Scientist: The target is a bacterial Roadblock/LAMTOR2 domain-containing protein: MDFRGILLEMIHNVEGSIASSFCGIDGIGVETVVLDKDIDANEAEVEISTMLKVIGEIANNLQAGNIRSFIFEAEKFNGLLEKCGNDYFICILLKPESNIGKARYVLRKYAKMIEKEI

The starting nanobody, numbered sequentially along its chain, is: QVQLQESGGGLVQAGDSLRLSCAASGRTSRIAAMGWFRQAPGKEREFVAASYKSNMYADSVKGRFTISRNNAKNTVYLQMNSLKPEDTAVYYCVAVELRPTGSPGVYQVDYYWGQGTQVTVSS

The predicted pose of the binder on its target:
């Protein structure tokens, strides 16, 4: 499976993409691609991984079960995470003016595509 | 350090076909993918298609456009069938490098752009 190619295809189909990542549910990154040259790619990967760990811990502490998706909207960028099979998440960071609804649709499409191959 | 030259644009009627070509020169050994974006008047540049390990397409062109690549010539082609007036745009060739960052699995995407070729589809 070519996760790098899948991430590249996904971000090309989502206007305003800043970065995308394929991560384990434990927050350990598998592949990360960064489009925005003003963002340090290593810092982006670290922060995406940290976000996954934190939301997982919160869900566990609240006894909410497994996280299926997470969306945040902020002044400088938005983030979307979607569960991909049992053990992974696919993540995307977007410019704040991006179409989050379309981005979520595309993210789910690629999550299901990857799910079939793992 | 990558130069891209598009060709094959023009004026055609709705329903016609057109084939675009783009040749890369210069430092081409690090090109991971080649492809096309387009920009209609008053709109942002949007993805059309790219040839990587597999071919990628925007939803709006899937089934009508076909991308192909000749790696020996560092050339990418876009076969555009069943053209519609809404396909009217300047088509830009793009070369994509995936630059390693020193962290395993983490890449910076770098784009190199051509000058563009006009495609006009009249009804």
């Amino acid at each position: 499976m070519d996760f790098r190619g899948i991430l590249l295809e996904m971000i090309h189909n989502v206007e305003g993409s800043i970065a995308s990542s394929f991560c384990g549910i434990d927050g350990i990154g598998v592949e990360t691609v960064v489009l925005d040259k003003d963002i340090d790619a290593n810092e982006a990967e670290v922060e995406i991984s940290t976000m996954l760990k934190v939301i997982g811990e919160i869900a566990n502490n609240l006894q909410a079960g497994n996280i299926r998706s997470f969306i945040f909207e902020a002044e400088k960028f938005n983030g979307l995470l979607e569960k991909c099979g049992n053990d992974y998440f696919i993540c995307i960071l977007l410019k704040p003016e991006s179409n989050i609804g379309k981005a979520r649709y595309v993210l789910r499409k690629y999550a299901k595509m990857i799910e079939k191959e793992i | 350090q990558v130069q891209l030259q598009e060709s094959g644009g023009g004026l055609v009627q709705a329903g016609d076909s057109l084939r675009l070509s783009c040749a890369a020169s210069g430092r081409t050994s690090r090109i991971a993918a080649m492809g096309w974006f387009r920009q209609a008047p008053g709109k942002e540049r949007e993805f059309v298609a790219a040839s990587y390990k597999s071919n990628m397409y925007a939803d709006s062109v899937k089934g009508r456009f076909t991308i192909s690549r000749n790696n020996a010539k560092n050339t990418v082609y876009l076969q555009m069938n069943s053209l519609k007036p809404e396909d009217t745009a300047v088509y830009y060739c793009v070369a994509v490098e995936l630059r390693p960052t020193g962290s395993p699995g983490v890449y910076q995407v770098d784009y190199y752009w051509g000058q563009g070729t006009q495609v006009t589809v009249s009804s």

Colleague: All structures and outcomes here are computed predictions, plausible but not verified by measurement.

Scientist: The binder's Ala33, in CDR1, has no lasting contact with the target. What does Ala33Glu do to the interaction?

Colleague: It is predicted to tighten it. Glu33 rests against His12, on a target helix, and hydrogen-bonds to it. The longer, polar side chain probably bridges a gap that alanine cannot. This variant becomes the best design so far.

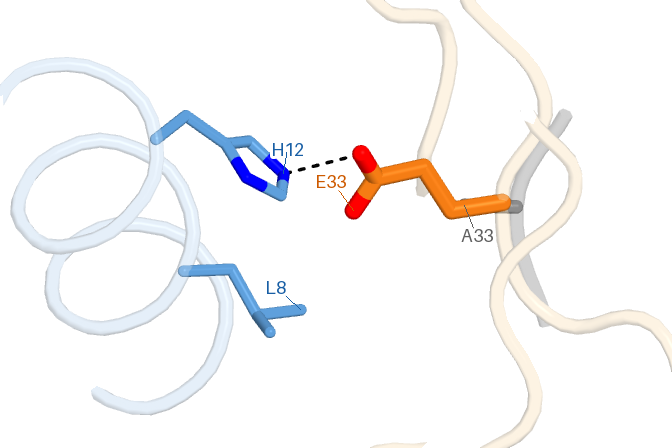
Ala33Glu beside target Leu8 and His12, with the old side chain gray, the new one orange and target residues blue. Each close-up shows one of several predicted models, with close polar atoms joined by dashes; the text follows the consensus of the predictions, so the two can differ.

Scientist: Met56, in CDR2, lies against target Gly5 and Glu9. How would you rate Met56Phe for binding?

Colleague: Harmful, by the prediction, so methionine stays. Phenylalanine touches the same residues, and binder Tyr52 gains contact with target Asp2, so the contacts don't explain the loss. Perhaps a flexible chain fits this helix better than a rigid ring.

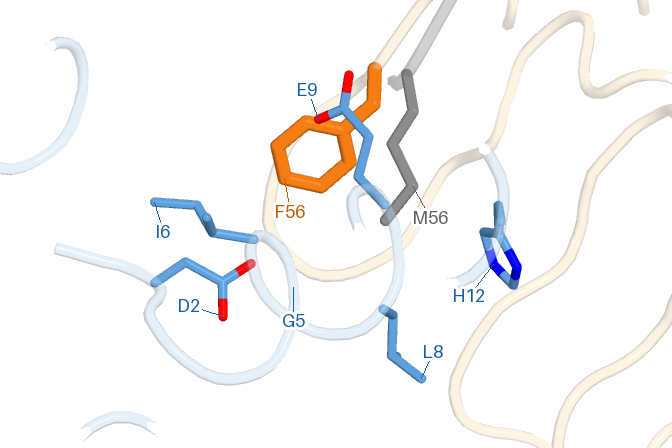
Met56Phe near target Gly5, Leu8 and Glu9.

Scientist: In CDR3, Gln108 hydrogen-bonds to the backbone of target Val34 and Leu35. Does Gln108Tyr improve, impair or maintain binding?

Colleague: It is expected to improve it, and the change is kept. Tyr108 lies against target Val34 and Ala41 and hydrogen-bonds to the backbone of Ile39 and Ala41, while binder Val109 picks up target Leu8. The ring probably helps by covering nonpolar surface better than glutamine does.

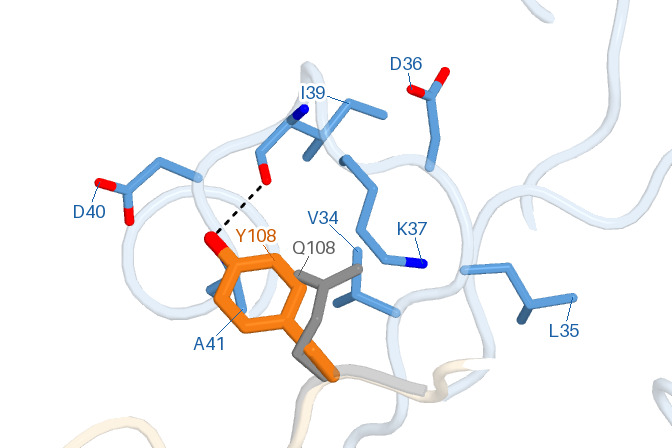
Gln108Tyr among target Val34, Leu35, Ile39 and Ala41.

Scientist: With Tyr108 in place, binder Met56 still touches target Gly5 and Glu9. Would Met56Phe hurt how this version sticks?

Colleague: Yes, it's again predicted to hurt, and it is dropped. The ring keeps those partners, and binder Lys53 gains contact with target Asp2. The repeated result suggests a local preference for methionine.

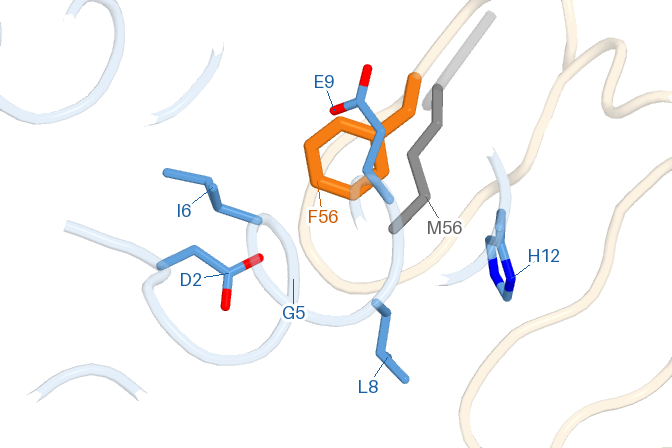
Met56Phe in the Tyr108 design, near target Asp2, Gly5 and Glu9.

Scientist: Lys53, in CDR2, sits near target Arg4, which is also positive. In which direction does Lys53Thr push binding?

Colleague: Nowhere much; predicted binding stays put, so lysine remains. Threonine removes that charge pairing and touches and hydrogen-bonds to target Asp2, but binder Tyr111 loses contact with target Leu35. The gains and the loss may cancel.

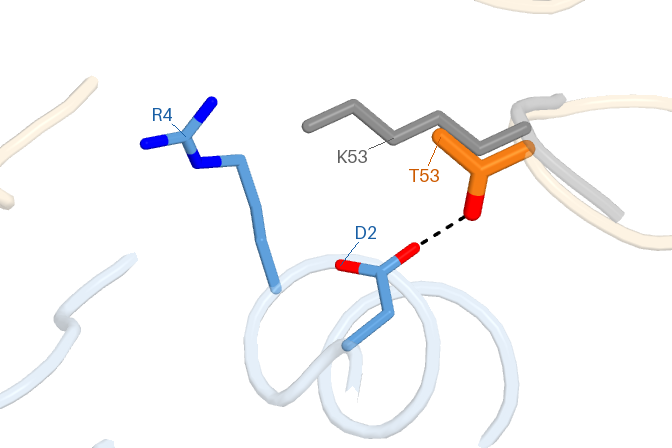
Lys53Thr beside target Asp2 and Arg4.

Scientist: Asp59, also in CDR2, forms a salt bridge with Lys109 on a target helix. Does Asp59Leu reduce affinity?

Colleague: No, computed affinity is about the same, and the change isn't adopted. Leucine only grazes target Asn13, Tyr105 and Lys109. Binder Glu46 also comes near the like-charged target Glu15, and binder Tyr111 leaves target Leu35. The bridge seems to be worth little, as is common when water competes for the charges.

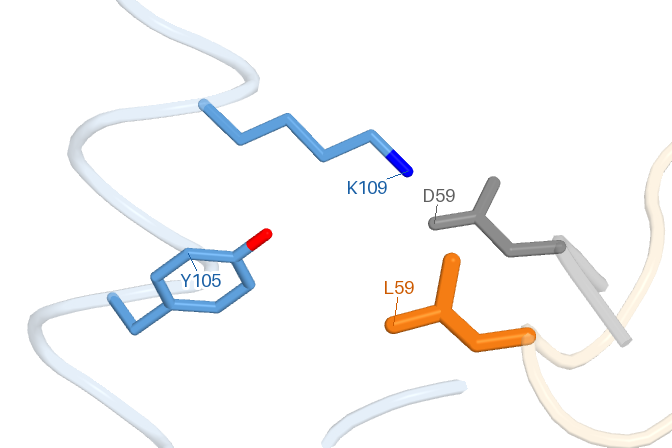
Asp59Leu beside target Tyr105 and Lys109.

Scientist: Arg99, in CDR3, is close to another positive charge, Lys37 in a target loop. Tell me what Arg99Asn does to the interaction.

Colleague: Nothing notable; the modelled interaction holds, and arginine stays. Asparagine makes no consistent target contact. Any repulsion it relieves is probably mild, since long, flexible side chains can turn away from each other.

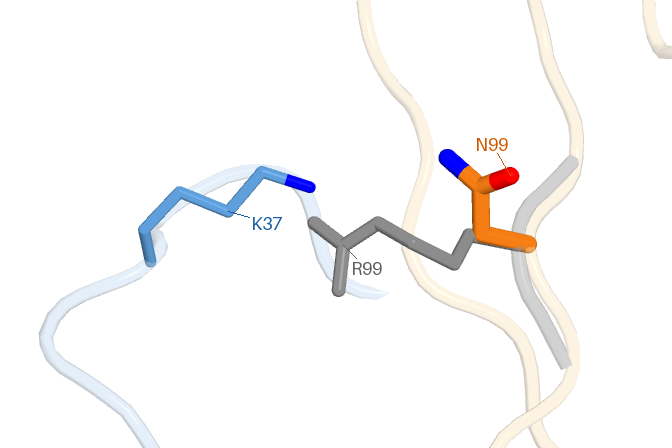
Arg99Asn near target Lys37.

Scientist: Tyr107, in CDR3, leans on target Arg4 and hydrogen-bonds to it, while its backbone pairs with target Thr32 and Val34. How does Tyr107Thr rate?

Colleague: Neutral for predicted binding, so tyrosine is retained. Threonine loses Arg4 but keeps the backbone bonds. Elsewhere, binder Met56 loses target Gly5, binder Arg45 gains a salt bridge to target Glu15, and binder Glu44 and Lys53 no longer sit near like charges on the target. Those shifts may balance, and threonine suits the extended shape that strand pairing needs.

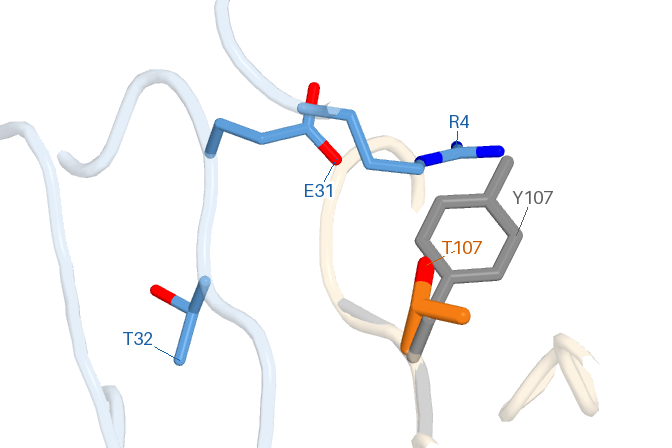
Tyr107Thr near target Arg4, Glu31 and Thr32.

Scientist: Tyr111, in CDR3, hydrogen-bonds to target His12 and touches both it and Leu35. What's your estimate for Tyr111Trp?

Colleague: The prediction is impaired binding, so it is set aside. Tryptophan still meets His12, but loses the hydrogen bond and Leu35, and binder Val109 comes off target Leu8. The larger ring probably disturbs the surrounding nonpolar fit.

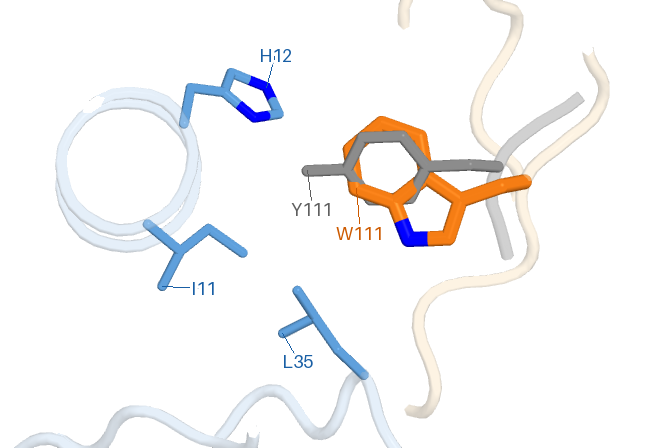
Tyr111Trp beside target Ile11, His12 and Leu35.

Scientist: Gly105, in CDR3, shares a backbone hydrogen bond with target Thr32. Would Gly105Ala hurt the binder's grip?

Colleague: No, no real effect is expected, and glycine stays. Alanine preserves the bond and adds contact with target Glu31. There seems to be room for a methyl group, but little to gain from placing it against a charged residue.

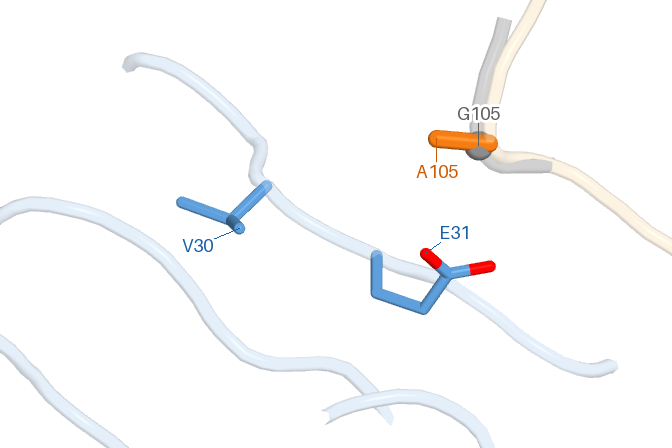
Gly105Ala beside target Val30 and Glu31.

Scientist: Back at binder Tyr111, with its hydrogen bond to target His12 and its ring against His12 and Leu35, which way does Tyr111Phe push binding?

Colleague: Neither way, in the prediction, so Tyr111 remains. Phenylalanine gives up the hydrogen bond but touches both residues. That suggests the hydroxyl is dispensable, and that tryptophan's trouble comes from its size or shape.

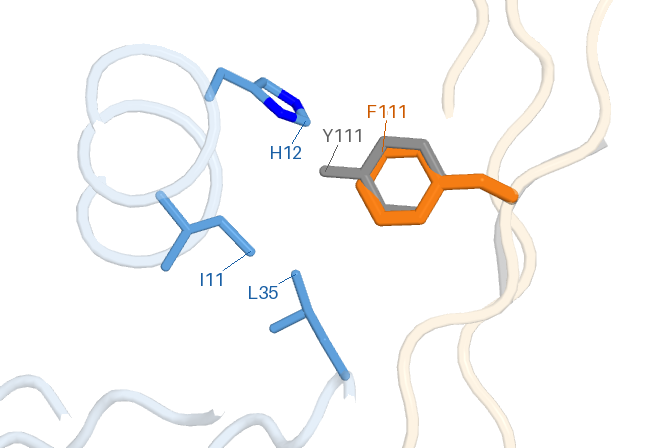
Tyr111Phe beside target Ile11, His12 and Leu35.

Scientist: Tyr52, in CDR2, covers target Gly5 and Leu8. Does Tyr52Ala lower affinity?

Colleague: Yes, predicted affinity falls sharply, and the variant is discarded. Alanine has no stable target contact. Binder Phe37 also loses target His12, and binder Met56 loses Gly5, although binder Lys53 is no longer near target Arg4. Glycine leaves a flat patch on a helix, and a ring lying there probably steadies the neighbouring contacts too.

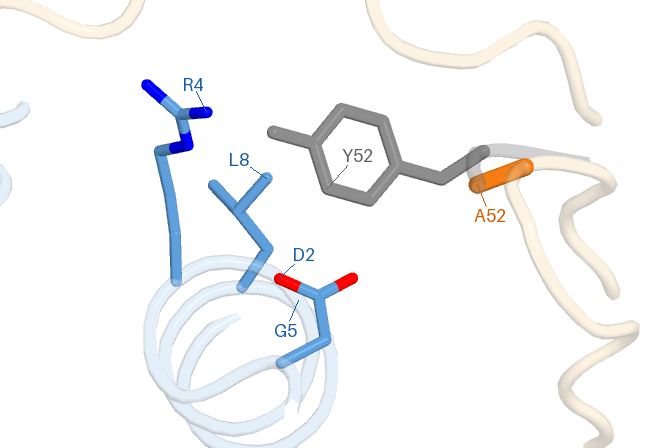
Tyr52Ala near target Arg4, Gly5 and Leu8.

Scientist: Val106, in CDR3, touches target Thr32, Ala41 and Glu45. What does Val106Gly do to the interaction?

Colleague: It tightens the modelled interaction, and the change joins the best design so far. Glycine only brushes Thr32, but binder Tyr108 now reaches target Lys37, and binder Val109 reaches target Ile11. Tyr108 loses its hydrogen bonds to the target backbone, and binder Thr101 loses its bond to target Asn42. A smaller, more flexible residue may let the loop settle into packing that outweighs those bonds.

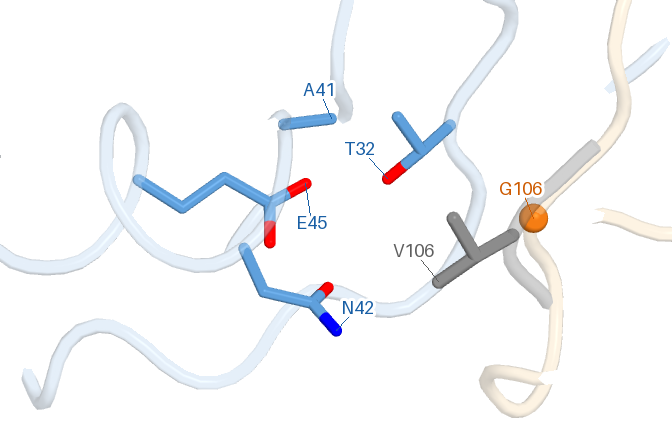
Val106Gly near target Thr32, Ala41, Asn42 and Glu45.

Scientist: Leu98, in CDR3, sits against target Leu8. How do you rate Leu98Tyr?

Colleague: Very harmful to predicted binding, so leucine stays. Tyrosine touches Leu8 and also target Arg4, but binder Tyr52 loses its own contact with Arg4, and binder Val109 loses target Ile11. The extra bulk likely pushes these neighbours out of position.

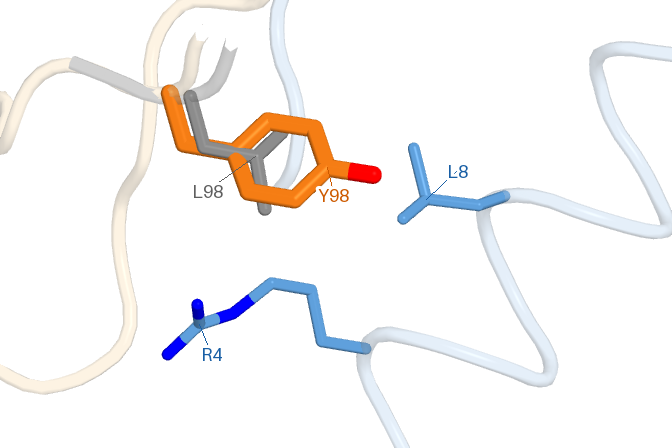
Leu98Tyr beside target Arg4 and Leu8.

Scientist: Binder Tyr108 now rests on target Val34 and Lys37. Would you expect Tyr108Ser to improve, impair or maintain binding?

Colleague: It is predicted to impair it greatly, and tyrosine is kept. This variant can't be placed reliably on the target, so its contacts are unknown. Serine offers a hydroxyl without the ring, which fits the idea that broad packing is what matters here.

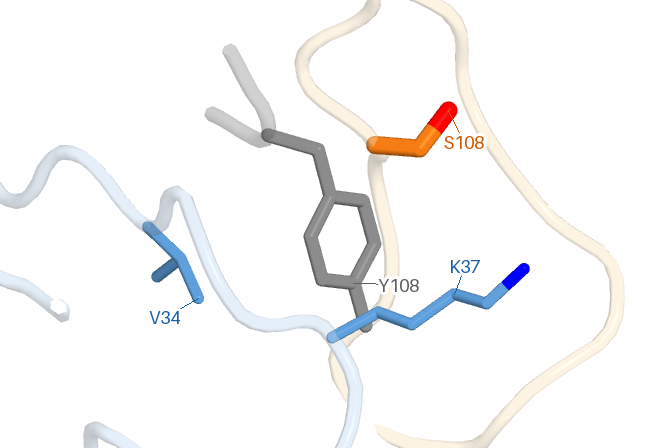
Tyr108Ser laid onto the earlier design's pose, beside target Val34 and Lys37.

Scientist: Ser103, in CDR3, hydrogen-bonds to target Asn42. Would Ser103Tyr hurt how the binder sticks?

Colleague: No, the prediction shows little difference, so serine remains. Tyrosine lies against Asn42 without the hydrogen bond, apparently an even trade.

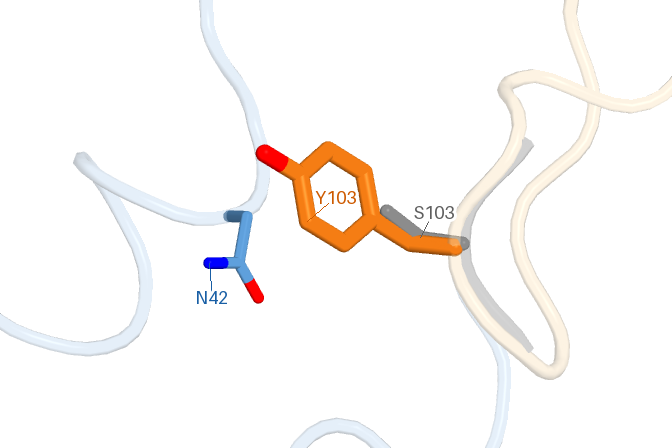
Ser103Tyr beside target Asn42.

Scientist: Which design comes out best overall?

Colleague: The one carrying Ala33Glu/Val106Gly/Gln108Tyr. It is predicted to bind far better than the starting nanobody, and its interface is modelled with confidence. Its sequence is: QVQLQESGGGLVQAGDSLRLSCAASGRTSRIAEMGWFRQAPGKEREFVAASYKSNMYADSVKGRFTISRNNAKNTVYLQMNSLKPEDTAVYYCVAVELRPTGSPGGYYVDYYWGQGTQVTVSS

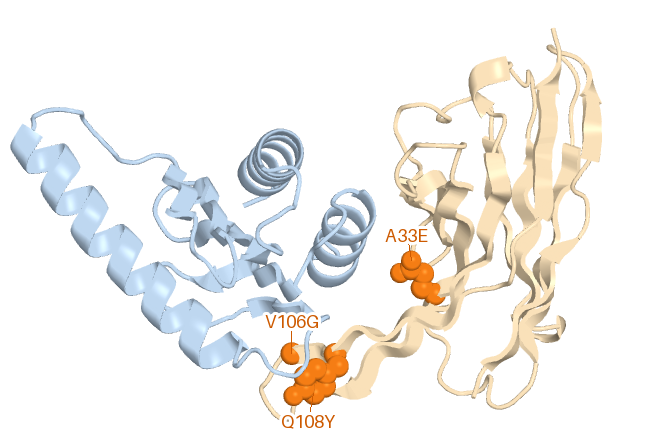
The whole final complex, with the target pale blue, the binder pale orange and the side chains that differ from the start as orange spheres.

Scientist: So what does this target want from a binder?

Colleague: The predictions favor a binder that covers the target's helix face from Arg4 to His12 and pairs its CDR3 backbone with the strand at Thr32 and Val34.

Against the helix, they favor the binder's aromatic Tyr52 over target Gly5 and Leu8, with flexible methionine at 56 and a moderately sized leucine at 98. Around target His12, they favor a hydrogen-bonding glutamate at binder position 33 and a single ring, tyrosine or phenylalanine, at 111. Along the strand, binder positions 105, 107 and 109 supply the backbone bonds, with glycine preferred at 106 and the broad ring of tyrosine at 108.

They argue against shrinking binder Tyr52 or Tyr108 to small residues, and against phenylalanine at 56, tyrosine at 98 or tryptophan at 111. Removing the charge at 53, 59 or 99 makes little predicted difference, so side chains that fit without displacing their neighbours seem to count for more than these charge pairings.